The target is a DUF386 domain-containing protein from Paenibacillus hemerocallicola.

Target sequence: MKHIQGREPALITDSLRHIGQYASVHSRLKLAAQFLATRDCEMLEPGKYEIDGDHVYALVQHYETKPKEKGLWEAHRQYLDVQYMAEGSETLGYVPIDRTEVTRPYDKDGDYALFAASGDFFTLHEGHFALFAPHDVHMPGIRLETALPVKKIVIKVMI

The starting design is a 93-residue minibinder: SLKGQFRALKAQSKAIHNDPSLTPEEKVVLFKGKVAQLKVLEDAQKAAYAQAIANGDSPATVKDAKALVGLIEFQIRYVEALIRLNKERIARQ

The site spans helix, strand and loop. It is rich in acidic residues, including target D40, E42, E87, E126 and E145, with nonpolar surface at target M43, P149 and V150. The binder meets it with helices 1 and 3.

Every structure and binding outcome here is a computer prediction, not a measurement. Each trial mutates the incumbent, the best design so far, which at first is the starting design.

## Trial 1: L68F

Per the model, L68F moves binding downward from the incumbent's level. On helix 3, L68 only grazes target M43. Phenylalanine rests against it, but binder A81 loses contact with target P149. The larger ring may gain its foothold by shifting the helix.

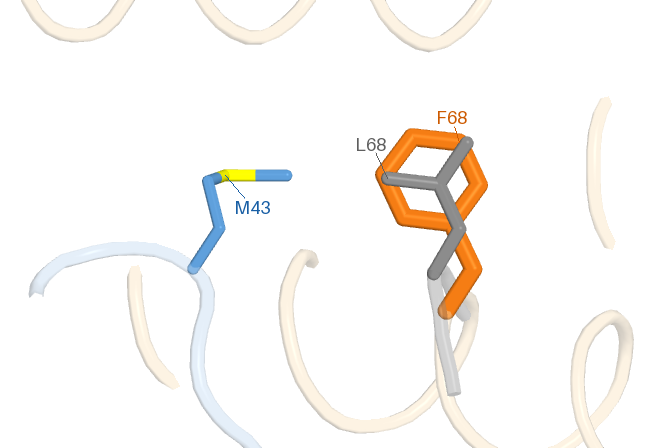
L68F near target M43, with the old side chain gray, the new one orange and the target blue. The close-ups each come from a single predicted structure, whose polar contacts are dashed; a bond that most other predictions lack is treated as absent in the text.

## Trial 2: R7Y

The binder carrying R7Y is predicted to underperform the incumbent by a wide margin. R7, on helix 1, forms a salt bridge with target D40 and lies against target M43. Tyrosine instead hydrogen-bonds to target E42, and binder K3 and F6 also leave M43. New contacts elsewhere apparently cannot replace the charge pair and this packing.

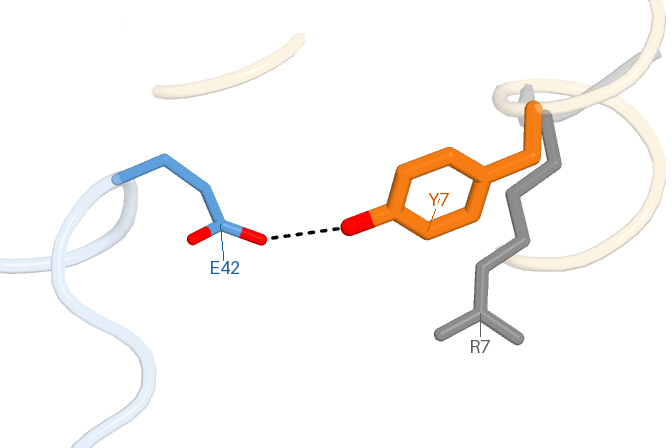
R7Y near target E42, with the old binder laid onto the new pose.

## Trial 3: K63Y and E88D

The K63Y/E88D mutant should bind far less avidly than the incumbent. Both positions lie on helix 3, where K63 just brushes target E45 and E88 brushes target T146. The mutant has no reliable docked arrangement. Such faint contacts do not explain the drop, and neither mutation can be singled out.

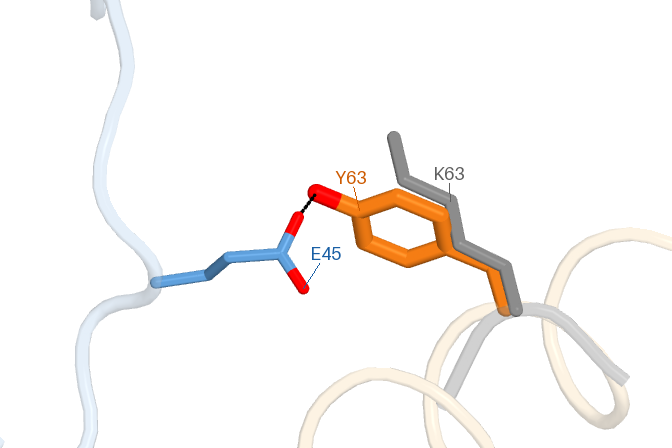
K63Y beside target E45.

## Trial 4: R92L

Modelled with the target, the R92L variant appears to be a weaker binder. R92, at the end of helix 3, forms a salt bridge with target E145. Leucine finds no lasting partner, and binder R7 slips off target M43. Reach and positive charge probably both count here.

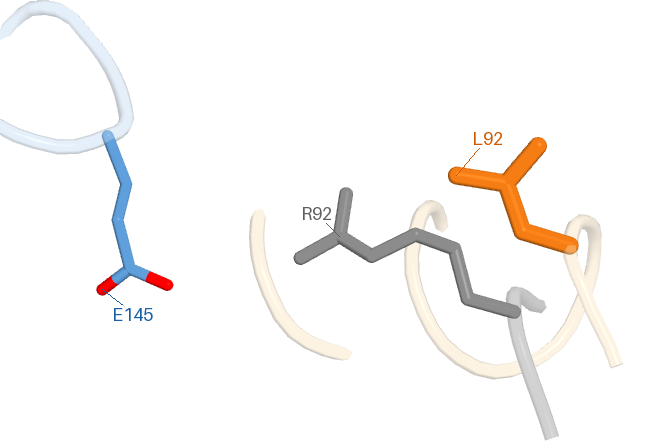
R92L and target E145.

## Trial 5: K3F

K3F makes essentially no difference to predicted complex formation. K3, early in helix 1, leans on target M43, which phenylalanine scarcely reaches. This contact seems dispensable, and a more hydrophobic side chain brings no advantage. The incumbent stays.

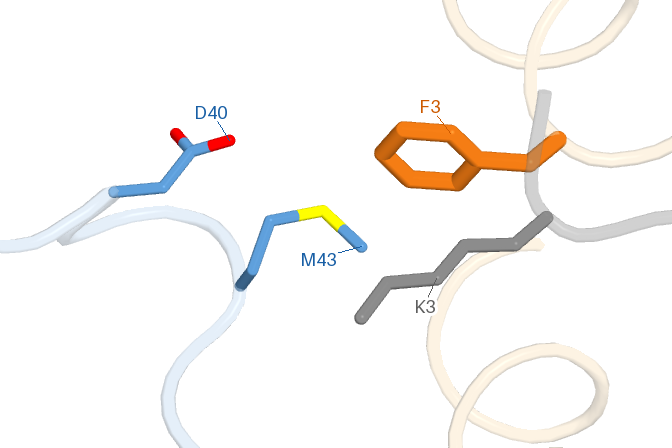
K3F with target D40 and M43.

## Trial 6: K14W

Computed binding for K14W is much worse than the incumbent's. From helix 1, K14 forms salt bridges with target E42 and E126. With tryptophan, the model cannot place the binder with confidence. A bulky, neutral ring is plausibly a poor replacement for a flexible cation between two carboxylates.

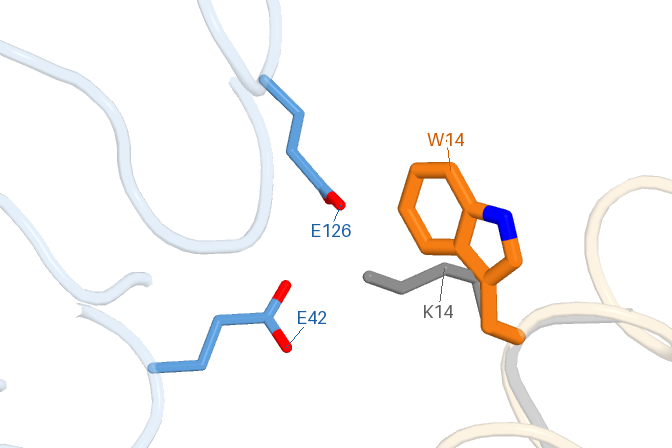
K14W near target E42 and E126, with the variant laid onto the earlier design's pose.

## Trial 7: R77K and A81G

With R77K and A81G together, the model moves binding upward. On helix 3, position 77 only skims target P149 as either arginine or lysine. A81 sits against P149, whereas glycine lightly touches target T146 and L148. Binder E88 gains a hydrogen bond to T146, while R7 loses its contact with target M43.

Removing the methyl group may let the helix settle differently against the target loop, but the two effects cannot be separated. Both mutations enter the incumbent.

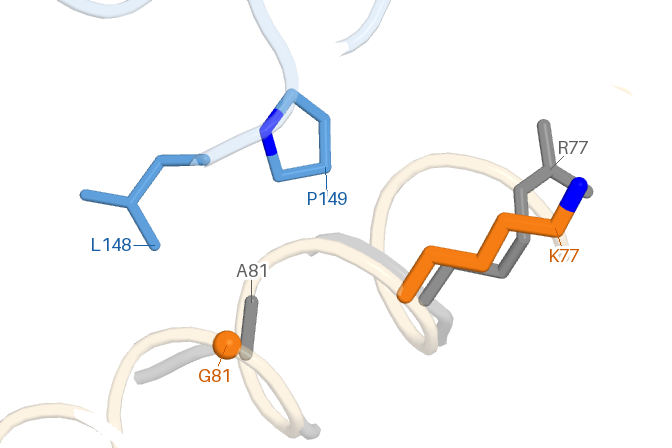
A81G and R77K near target L148 and P149.

## Trial 8: R89Y

Carrying R89Y, the binder is expected to fall short of the incumbent. R89, on helix 3, forms a salt bridge with target E145. Tyrosine lies against that glutamate and hydrogen-bonds to it, yet the neutral hydroxyl seems an inadequate substitute for a positive charge.

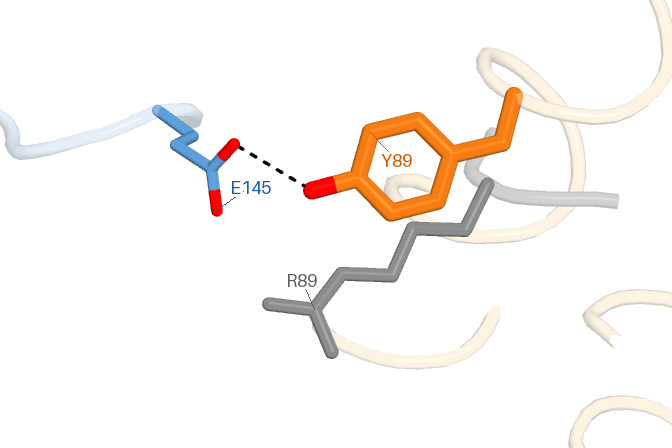
R89Y beside target E145.

## Trial 9: K10N

The K10N mutant should bind more avidly than the incumbent. K10, on helix 1, rests against target E42 and forms salt bridges with target E42 and E87, but it also sits close to the positive target K151. Asparagine makes no persistent contact.

Relief of repulsion may outweigh the lost bridges, so a charge is best judged against all its neighbours. K10N is carried forward.

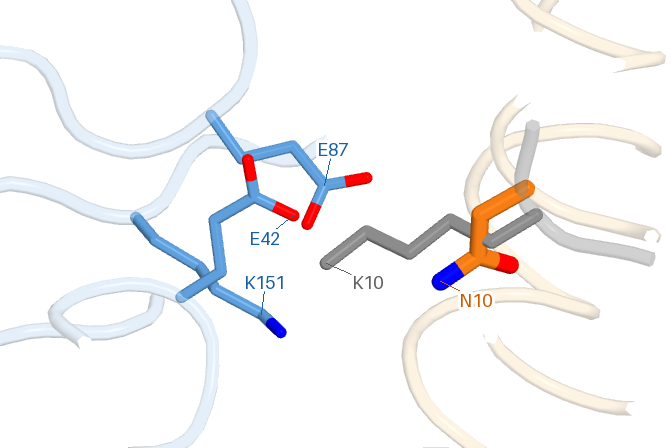
K10N with target E42, E87 and K151.

## Trial 10: L71K and F74Y

In the modelled complex, the L71K/F74Y variant looks a much weaker binder. On helix 3, L71 covers target M43, and F74 nestles among target H62, P149, V150 and K151. No dependable pose emerges for the mutant. Both mutations add polarity at packed positions, which may be costly to bury, though either could be responsible.

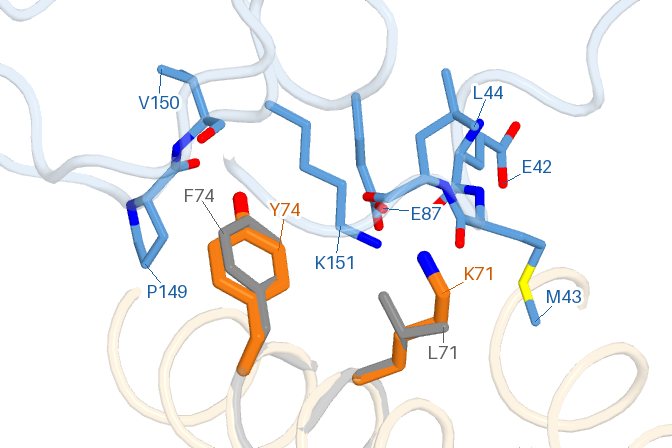
L71K and F74Y near target M43, P149, V150 and K151, with the variant laid onto the earlier design's pose.

## Trial 11: E88D and R89M

For E88D with R89M, the predicted consequence is a large loss of binding. The shorter aspartate gives up the hydrogen bond from E88 to target T146. Methionine loses both the salt bridge and the packing that R89 has with target E145, and binder L85 leaves E145 too. The end of helix 3 appears to loosen, with each mutation's share unknown.

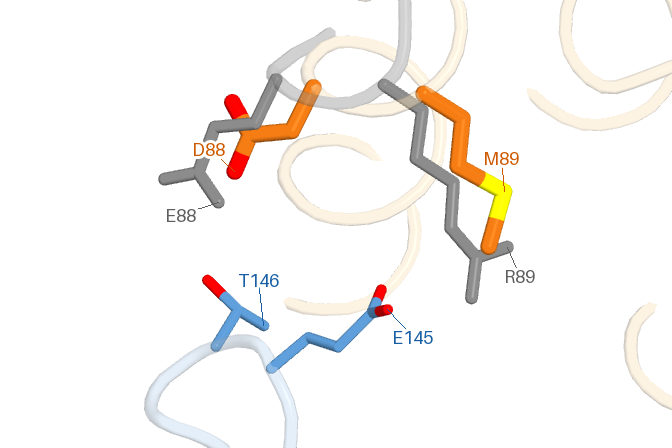
E88D and R89M beside target E145 and T146.

## Trial 12: R7Q and L85Q

Computed binding with R7Q and L85Q is worse than the incumbent's. Glutamine 7 loses the salt bridge to target D40 and only grazes D40 and target M43. Glutamine 85, on helix 3, lies against target E145 and T146 as leucine does. The missing charge is a plausible cause, consistent with R7Y, but L85Q may contribute.

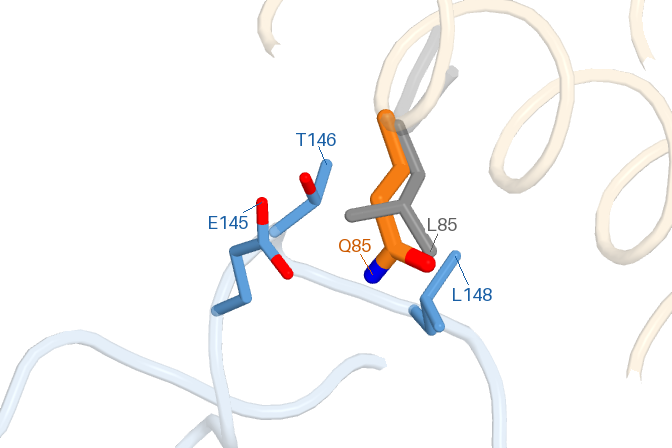
L85Q with target E145, T146 and L148.

## Trial 13: Y78R

According to the model, binding rises with Y78R. On helix 3, Y78 rests on target P149. Arginine keeps that contact, hydrogen-bonds to the P149 backbone, and both lies against target E87 and forms a salt bridge with it. On helix 1, R7 regains target M43 and adds a salt bridge to target E42, while N10 hydrogen-bonds to E42.

Arginine seems to suit this spot because its hydrocarbon stem can pack while its charged tip reaches an acid left unpaired by K10N. Y78R joins the incumbent.

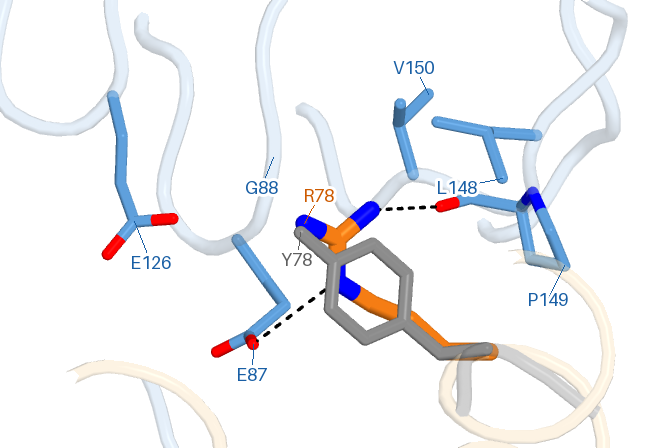
Y78R among target E87, E126, L148, P149 and V150.

## Trial 14: F74N and E88R

The binder with F74N and E88R is predicted to trail the incumbent badly. F74 fits against target H62, E87, P149, V150 and K151, and E88 hydrogen-bonds to target T146. The mutant's placement is uncertain. Small, polar asparagine is unlikely to replace the ring's broad contact, but the charge reversal at 88 could also matter.

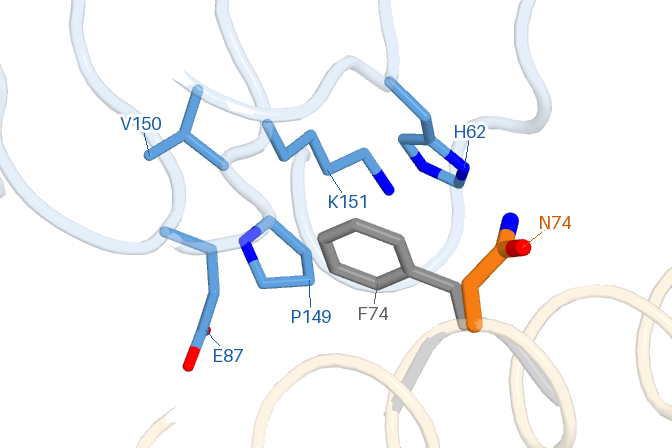
F74N near target H62, E87, P149, V150 and K151, with the variant laid onto the earlier design's pose.

## Trial 15: R84T

The R84T mutant should bind about as well as the incumbent. R84, on helix 3, forms a salt bridge with target E64 and a hydrogen bond to the backbone of target A147. Threonine keeps neither, so these attractive-looking contacts seem to add little overall. The incumbent is unchanged.

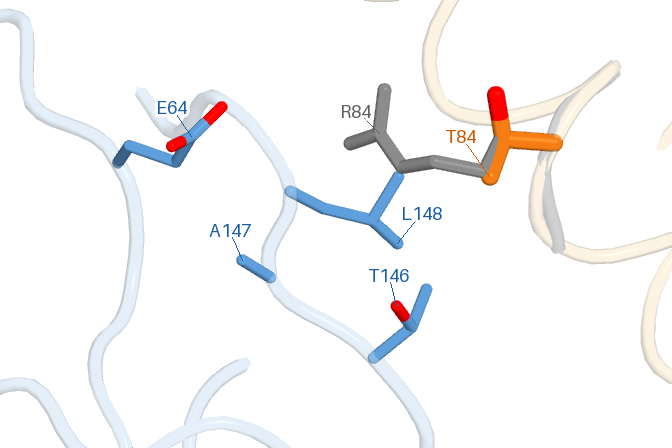
R84T with target E64, T146, A147 and L148.

## Trial 16: R84P

Modelled with the target, the R84P variant seems no different as a binder. Proline drops the same links to target E64 and A147, and binder E88 loses its hydrogen bond to target T146. That bond therefore looks dispensable here too. Proline usually strains a helix, and the contacts do not explain why it is tolerated. R84 stays.

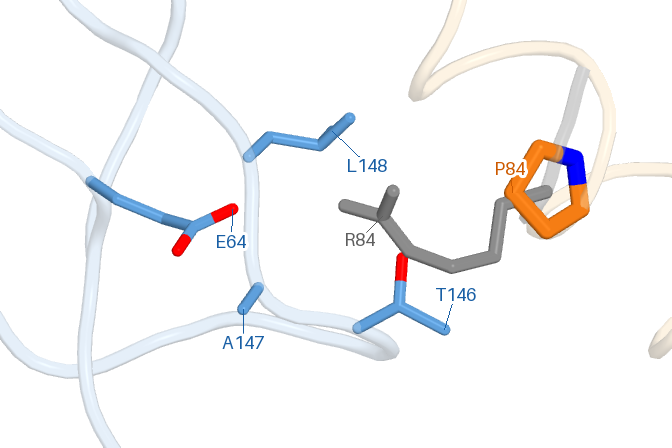
R84P near target E64, T146, A147 and L148.

## Trial 17: F6P and L85Y

F6P with L85Y brings a large loss in predicted complex formation. F6, on helix 1, lies against target M43, a contact proline lacks. Tyrosine 85 still meets target E145 and T146. Binder R7 loses M43 and F74 loses target H62, while N10 switches from target E42 to E87 and K3 gains a salt bridge to target D40. Proline may distort helix 1, although the larger residue at 85 cannot be ruled out.

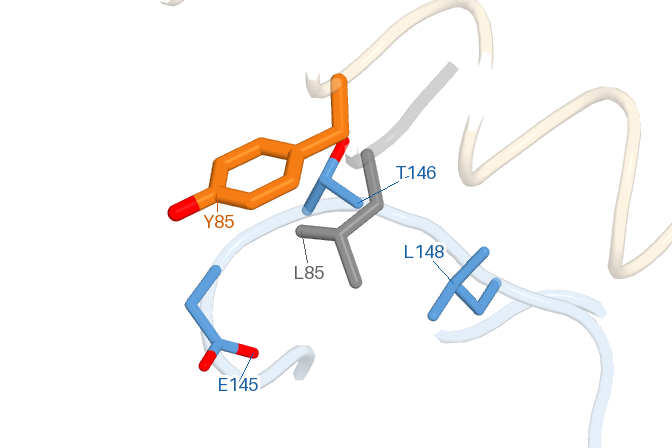
L85Y beside target E145, T146 and L148.

## What the target wants

The best design overall comes from trial 13 and carries K10N, R77K, Y78R and A81G. It is predicted to bind far better than the starting design, with a confidently modelled interface.

Final sequence: SLKGQFRALNAQSKAIHNDPSLTPEEKVVLFKGKVAQLKVLEDAQKAAYAQAIANGDSPATVKDAKALVGLIEFQIKRVEGLIRLNKERIARQ

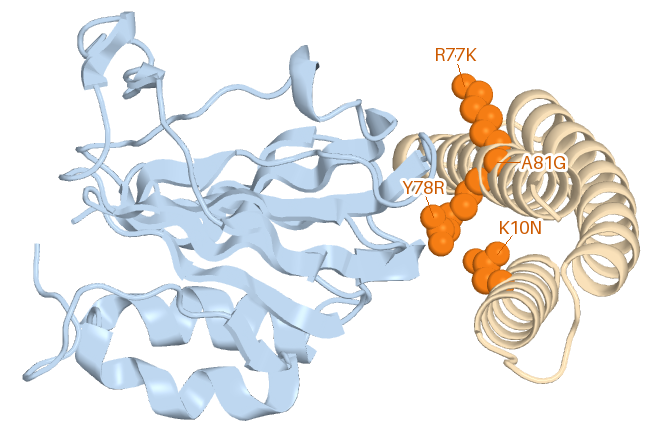
The whole final complex, with the target pale blue, the binder pale orange and side chains that differ from the start as orange spheres.

The predictions favor long, positive side chains facing the target's acids: binder R7 at target D40 and E42, K14 at target E126, R78 at target E87, and R89 and R92 at target E145. Position 10, near target K151, does better with neutral asparagine than with lysine.

They also favor keeping the nonpolar contacts: binder F6 and L71 on target M43, F74 around target P149 and V150, and L85 against target E145 and T146. That evidence is less direct, since these positions change only in paired mutations. The same caution applies to adopting K77 and G81 and to keeping E88. Positions 3 and 84 tolerate the replacements tried.

The changes to avoid, on these predictions, are neutral residues in place of the five key cations, phenylalanine at 68, and probably polar groups at 71 and 74 or proline at 6.